A tryptophan in a loop of the target, an acetyltransferase from Alphaproteobacteria, offered its broad indole ring as a packing surface for a nanobody. All structures here were computed rather than measured, as was every verdict on whether a swap strengthened, weakened or preserved binding.

Target sequence: MNADDAPIFGLRHRLTRMAWGITWMLLASWTQPFHGWRRFLLRVFGAKVGRGVYVAPSARIWYPGTLTLKDFCAIADHADIYSMGEIVIGRHAVISKRAHICTGTHDINDTRFQLTTAPIHIGDYAWIAADAFVGPGVTVGEGAVLGTHAVTVKDLAPWTVYIGNPCREIKKRKSFERHDEPVRGWRESRRPAGG

Starting nanobody: QVQLQESGGGLVQAGGSLRLSCAASGRSFSIFMVGWYRQAPGKERELVATIFDDGDTYYADSVRGRFTIARDNAKNTVYLQMNSLNPEDTAVYYCNAMVEDPPIGLKDDYWGQGTQVTVSS

Co-folded model of the target and the binder:
């Protein structure tokens, strides 16, 4: 088959992704207090979702079928999870507001400008801060911190803090003992909006 | 929750100084780091300086030696002292706080509304 004419994603995938988008819009995006319901919808659409996982109603998940969310991780408001390729988010990892986890790019040396993907692995206890960007094929080490507005297209070492665009290592982070307590979804769901 | 308010911006002549403040109000969490960012018209927002909970600091190359970041925990305020200002420092300056509650693992980020700094030649 000529690669110039082949869609990168088959019809079943496109139909599933469309159904997912409609389902999330209608049944999940307004469901602030119903954490278990959002986890259930993700699982029905093929995501591997551990216990105690928080996914904000406003989070954007491109395709659940290639997404793994390990126990107690959190995806905050308006985070964009571009799971065109596989994404694994480790235990207790936090993907902060408006962060971008992007497995796709285009080959600038290809006249068709073809989409390519590479998997992303976010290690246990990693912290991807607000507005940060993680590019295709990156492994974020256990306990690593990618600071606010920072950009990485390269692997990050464990228990290490990176800031800036392009990001730089600036210090080590103290490692800590693993624990089973859930990451609570930013307690805005603990009280009705009042402020 | 936490609100951040920047202040201290304004108009200053080249070579002058300004001191920006970022005051946190509301319920406080453990603050992991506070960063100052700036955005000039038509340009991307960029990191200027950072101060961590243990006092370590970081400065972008463009401001190293001219800017100093400091924290007053008693006032829950972070300062950016800007010396030897030049017109290229003209931008809206924002503070950002990365906050953490280690016992339950809650992590969040807060931005201020920004304060304008204008350096005339």

With each chain numbered sequentially, not by an antibody scheme, that tryptophan was Trp127. Against it lay the binder's Phe32 from CDR1 and Met98, Glu100 and Lys107 from CDR3. CDR2 met the target strand residues Ile170 and Lys171, while the framework covered target Thr148 and His149. This design was the first current lead.

The first variant combined Leu106Val and Asp109Gln in CDR3 and was, in summary, a large predicted setback. Leu106 had rested on target Trp186, and Asp109 had hydrogen-bonded to target Thr148 and the Ala130 backbone. A longer, neutral glutamine may have missed those bonds, but the variant could not be placed reliably.

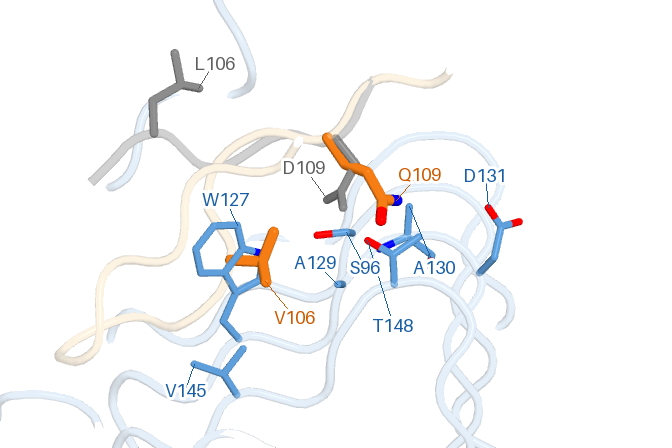
Asp109Gln and Leu106Val are overlaid on the earlier pose near target Ala130 and Thr148, with old side chains gray, new ones orange and target residues blue. In every panel, a dashed line is a polar contact in that particular model; some don't hold up in repeat predictions, and the text doesn't count them.

Pro102Arg with Lys107Glu, both in CDR3, was modelled as probably a worse binder. Pro102 had made no lasting contact, whereas Lys107 had lain against target Val94 and Trp127. No dependable structure emerged, so disruption by the charge reversal was only a plausible explanation.

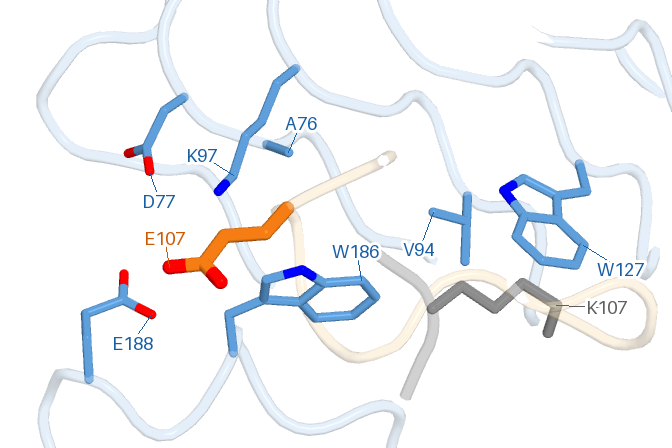
Lys107Glu is overlaid on the earlier pose near target Val94 and Trp127.

Carrying Leu106Val and Asp109Thr, the nanobody was predicted to bind far more loosely. Its placement was uncertain. Threonine lacks aspartate's charge and may have failed to bond with target Ala130 and Thr148, although the recurring valine could also have been responsible.

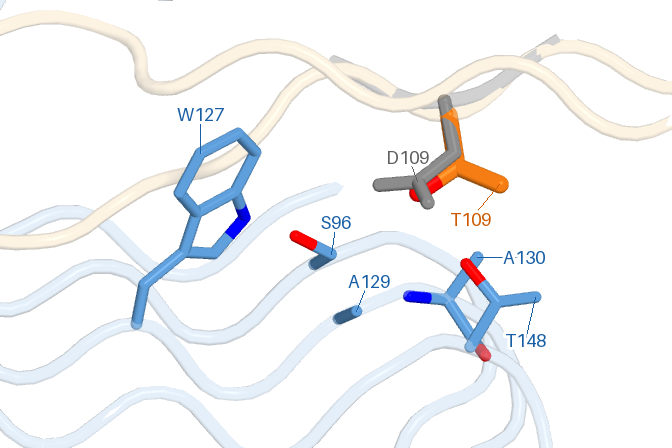
Asp109Thr is overlaid on the earlier pose near target Ala130 and Thr148.

A variant with Phe52Asp in CDR2 and Pro103Arg in CDR3 was computed to bind far more strongly, and it became the current lead. Phe52 had packed against target Val161, Ile170 and Lys171. Asp52 instead formed a salt bridge with that lysine, and binder Asp53 replaced Asp56 as another partner. Arg103 only grazed target Pro182 and Val183, while binder Phe32 and Met33 gained packing. The acidic cluster around the lysine seemed the likelier benefit, though neither swap was tested alone.

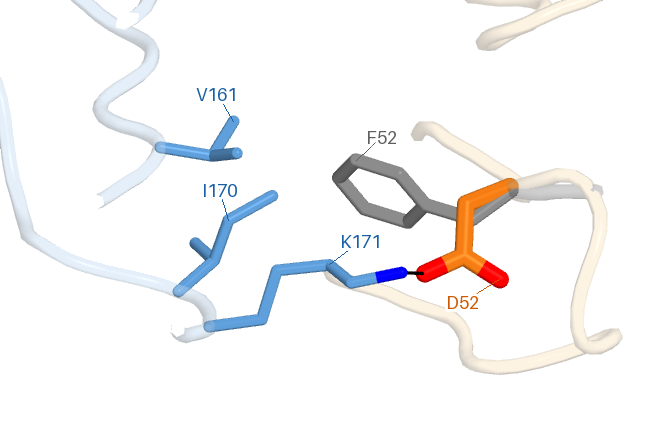
Phe52Asp is shown with target Val161, Ile170 and Lys171.

With Met98Arg and Gly105Lys in CDR3, predicted binding went sharply down. Met98 had fitted against target Trp127, Ala129 and Gly147, while Gly105 had merely brushed the target. Burying a charge on that largely nonpolar patch was probably costly, but no trustworthy pose confirmed it.

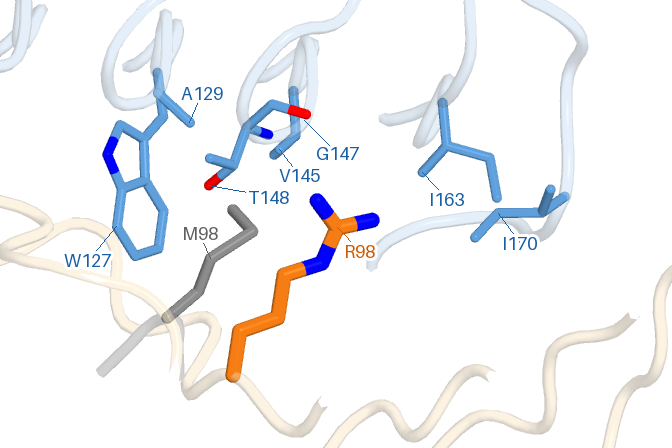
Met98Arg is shown with target Trp127, Ala129 and Gly147.

With Tyr58Phe in CDR2 and Ile104Leu in CDR3, modelled binding came out about equal to that of the current lead, which was retained. Phe58 lost the tyrosine's hydrogen bond to target Arg168 but kept its packing on target Ile163, Arg168 and Ile170. The pose shifted, and Leu104 made little contact. The tyrosine hydroxyl appeared dispensable.

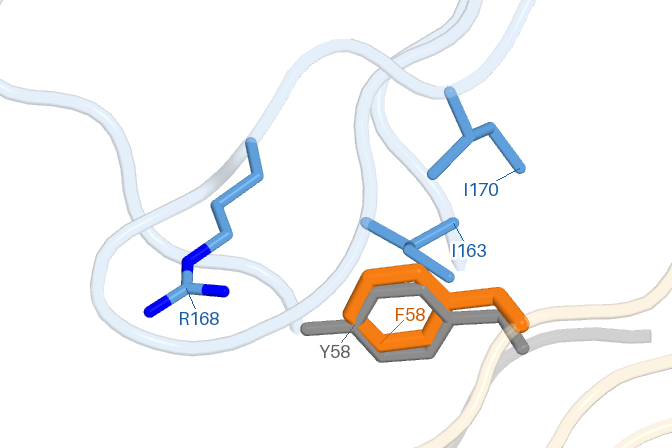
Tyr58Phe is shown with target Ile163, Arg168 and Ile170.

Pairing Asp54Ser in CDR2 with Ile104Leu amounted to a large computed setback. No reliable pose resulted, but serine could not reproduce the salt bridge from Asp54 to target Lys171. Because Leu104 had been tolerated in the preceding variant, suspicion fell on the missing acid.

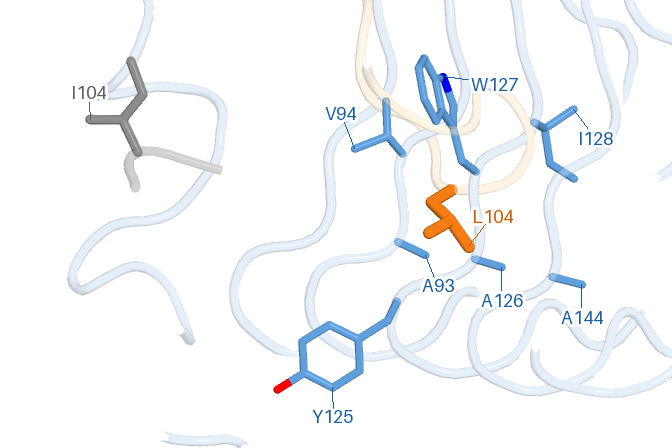
Ile104Leu is overlaid on the earlier pose with target Val94, Tyr125 and Trp127.

Met33Leu in CDR1 with Lys107Arg gave what the model judged probably a better binder, and both swaps entered the current lead. Arg107 kept the packing on target Val94 and Trp127, and traded a backbone hydrogen bond with target Trp186 for bonds to the backbone of target His92 and Tyr125. Leu33 retained target Ile170 but left Ile163. Arginine's flat guanidinium group, able to donate hydrogen bonds in several directions, may have explained the gain, though leucine could have contributed.

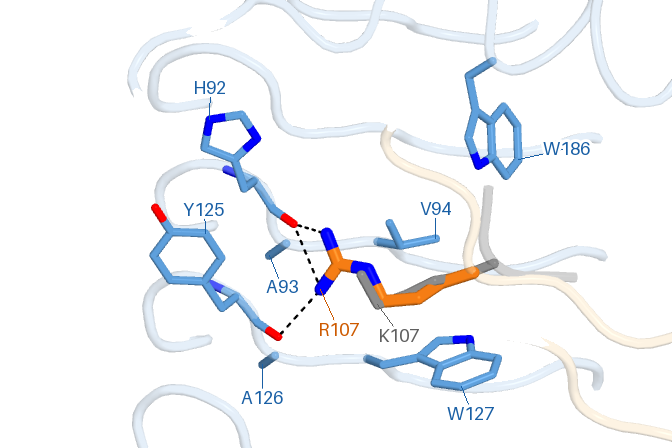
Lys107Arg is shown with target His92, Val94, Tyr125 and Trp127.

After Pro102Ile and Asp109Tyr, the nanobody was expected to hold the target far more loosely. Pro102 had by now settled against target Phe176, and Asp109 had bonded to target Lys97, Ala130 and Thr148. The new arrangement was unresolved, but a bulky ring seemed ill suited to the small acid's polar niche.

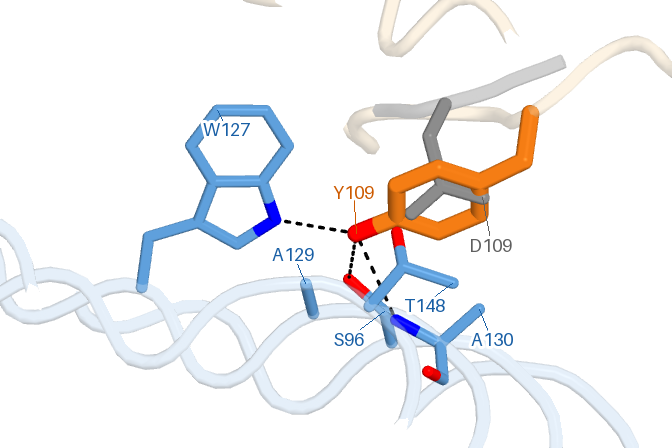
Asp109Tyr is shown with target Ala129, Ala130 and Thr148.

A variant with Tyr58Ile and, in CDR3, Tyr110Phe was predicted to bind about as strongly as the current lead and was not adopted. Ile58 gave up target Arg168 but packed on target Ile163 and Ile170, suggesting that an aliphatic side chain could serve there. Neither residue at binder position 110 touched the target steadily.

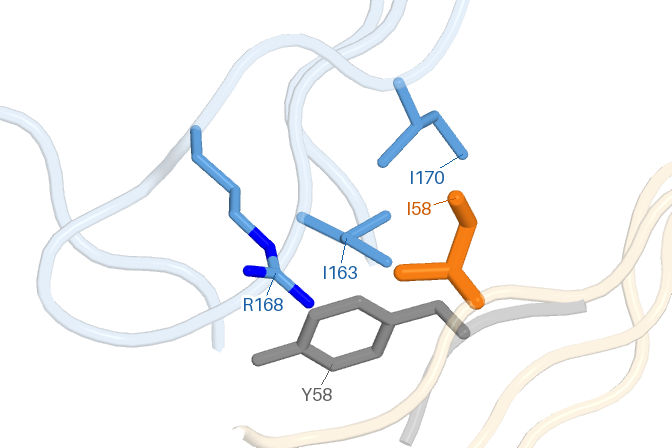
Tyr58Ile is shown with target Ile163, Arg168 and Ile170.

With Met98Trp and Ile104Trp, computed binding fell steeply. Ile104 had scarcely reached target Arg184, whereas Met98 had nestled against target Trp127, Ala129 and Gly147. A rigid indole may have overfilled the space that flexible methionine occupied, although no credible pose was available to check.

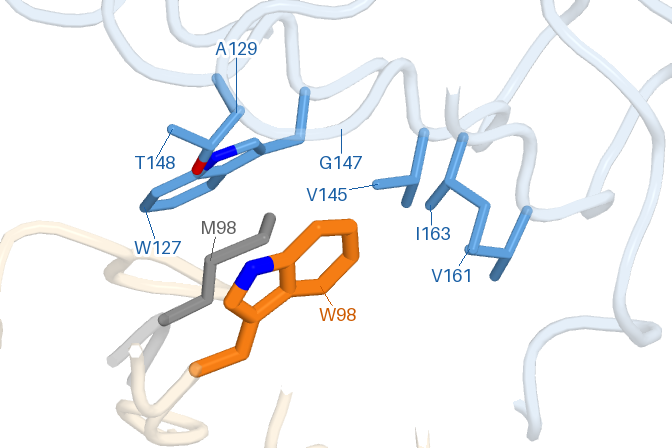
Met98Trp is shown with target Trp127, Ala129 and Gly147.

With Pro102Arg and Gly105Asp, predicted binding came out stronger, and this variant became the current lead. Arg102 kept the packing on target Phe176 and added hydrogen bonds to the backbone of target Lys174 and Ser175, despite the nearby positive charge of target Arg173. Where glycine had only skimmed target Trp186, Asp105 packed against and hydrogen-bonded to target His92. Either swap could have helped. The result also suggested that Lys107Glu had caused the earlier loss involving Pro102Arg, though the surrounding sequence had since changed.

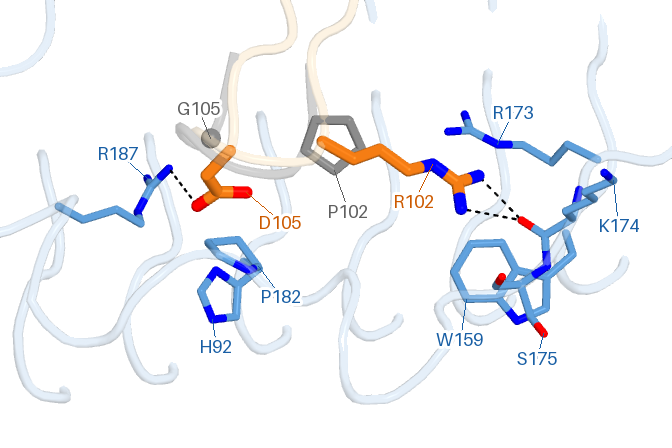
Gly105Asp and Pro102Arg are shown with target His92, Arg173, Lys174 and Ser175.

The verdict on Asp109Phe with Tyr110Leu was a large predicted setback. Phe109 still touched target Ala130 but lost the hydrogen bonds to it and to target Lys97, while Leu110 found no stable partner. The pose moved, and binder Asp105 left target His92. Packing alone apparently could not replace the aspartate's polar contacts.

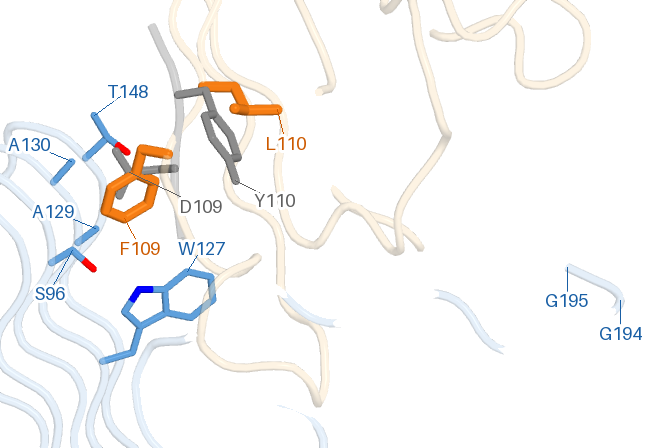
Asp109Phe and Tyr110Leu are shown with target Ala130, Thr148 and Gly194.

Tyr58Trp with Arg103Val was modelled as probably a much worse binder. Trp58 kept the packing on target Ile163 and Arg168 and added Ile170, while Val103, like the arginine, hardly met the target. These contacts did not explain the loss.

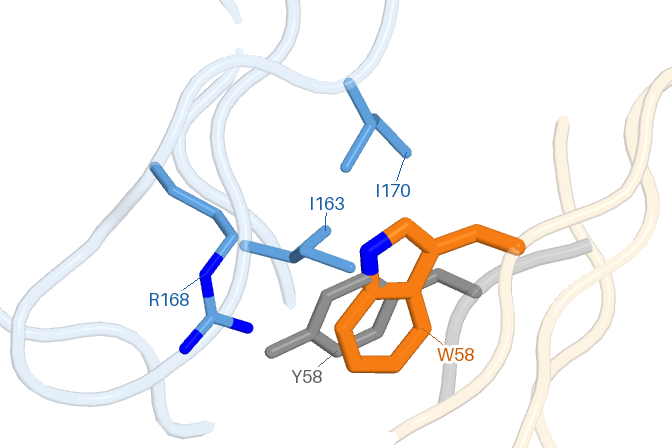
Tyr58Trp is shown with target Ile163, Arg168 and Ile170.

Given Ile104Ser and Tyr110Glu, the nanobody was expected to bind much like the current lead, which stayed in place. Both positions had been marginal to the interface. Ser104 gained a backbone hydrogen bond with target Ser189, and Glu110 a salt bridge with target Lys97. However, framework Tyr37 and Arg45 lost their packing on target Thr148 and His149, perhaps cancelling the benefit.

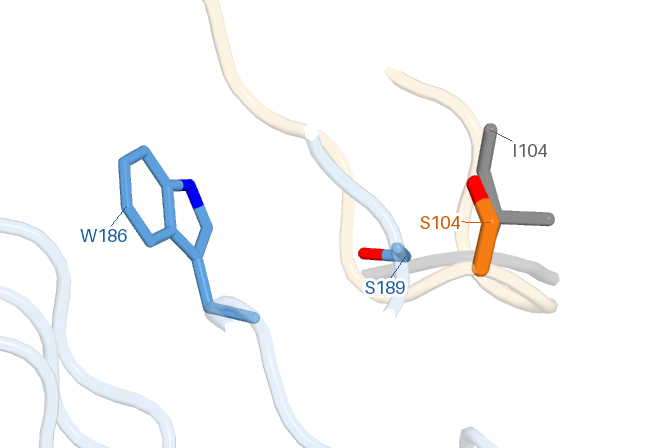
Ile104Ser is shown with target Trp186 and Ser189.

A variant with Asp54Glu and Arg103Phe was computed to bind far more weakly. It could not be positioned with confidence. Glutamate preserved the charge but may have been too long for the cluster around target Lys171. Alternatively, phenylalanine may have been poorly accommodated where Arg103 had brushed target Pro182 and Val183.

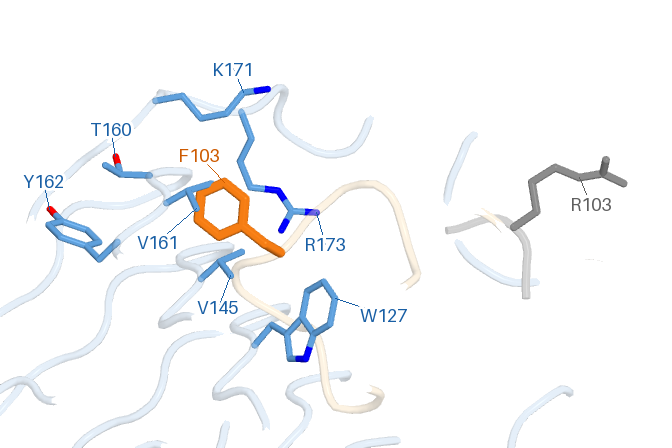
Arg103Phe is overlaid on the earlier pose with target Val161, Lys171 and Arg173.

With Phe32Tyr and Arg107Asn, modelled binding dropped markedly. Tyr32 stayed on target Trp127 and Val161 but lost Val145 and Arg173. Asn107 kept its packing yet lacked arginine's hydrogen bonds to the backbone of target His92, Tyr125 and Ala126, presumably for want of reach. Both losses could have mattered.

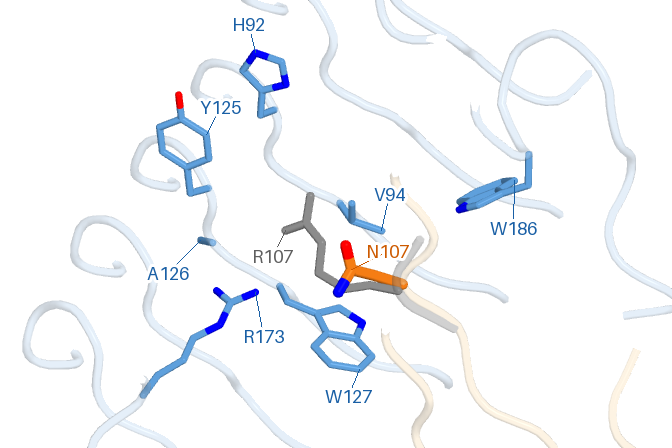
Arg107Asn is shown with target His92, Tyr125, Ala126 and Trp127.

With Tyr58Ile and Arg107Trp, predicted binding came out far weaker. Ile58 packed only on target Ile170. Trp107 added contact with target Phe176 but forfeited arginine's bonds to the target backbone, and binder Asp105 parted from target His92. Since Ile58 had been tolerated before, the tryptophan was the likelier cause.

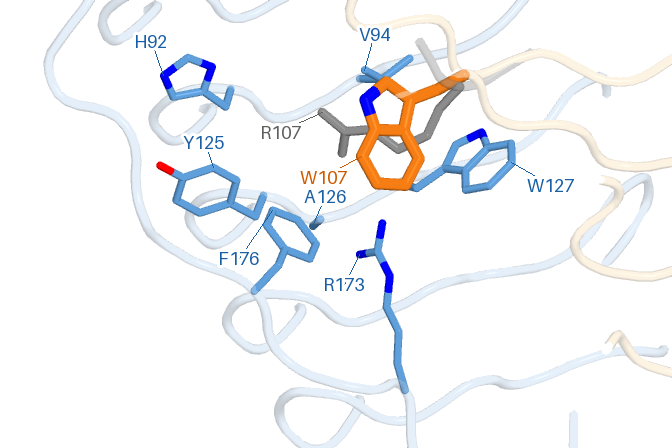
Arg107Trp is shown with target His92, Val94, Trp127 and Phe176.

The best design overall carried Met33Leu, Phe52Asp, Pro102Arg, Pro103Arg, Gly105Asp and Lys107Arg. It was predicted to bind far better than the starting nanobody, and its interface was modelled with confidence.

Final sequence: QVQLQESGGGLVQAGGSLRLSCAASGRSFSIFLVGWYRQAPGKERELVATIDDDGDTYYADSVRGRFTIARDNAKNTVYLQMNSLNPEDTAVYYCNAMVEDRRIDLRDDYWGQGTQVTVSS

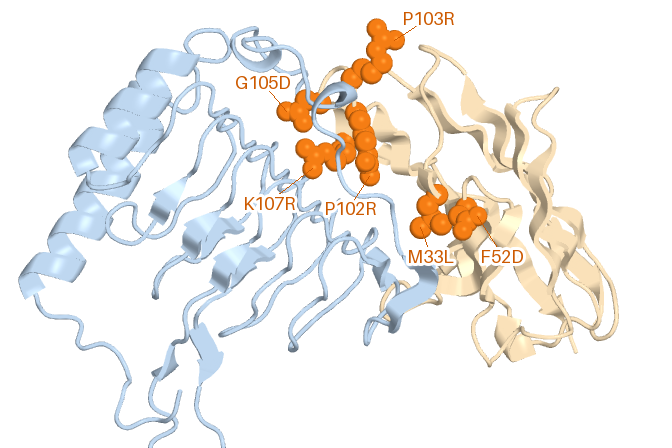
The final complex is shown with the target pale blue, the binder pale orange and the changed side chains as orange spheres.

The predictions favored a binder with a nonpolar centre and precisely placed polar groups around it. Phe32 and Met98 covered target Trp127, while Tyr37, Asn96 and Trp111 gathered around target Thr148. Aspartates at binder positions 52 to 54 suited target Lys171, and another at 105 suited target His92. Arginines at binder positions 102 and 107, together with Asp109, hydrogen-bonded to the target's backbone. Binder position 58 accepted tyrosine, phenylalanine or isoleucine, and positions 104 and 110 allowed some variety.

Because the swaps came in pairs, preferences at single positions remained inferences. Within that limit, the predictions argued against charge or great bulk at binder position 98, against replacing Asp54, Arg103 or Asp109, and against trading the hydrogen bonds of Arg107 for packing alone.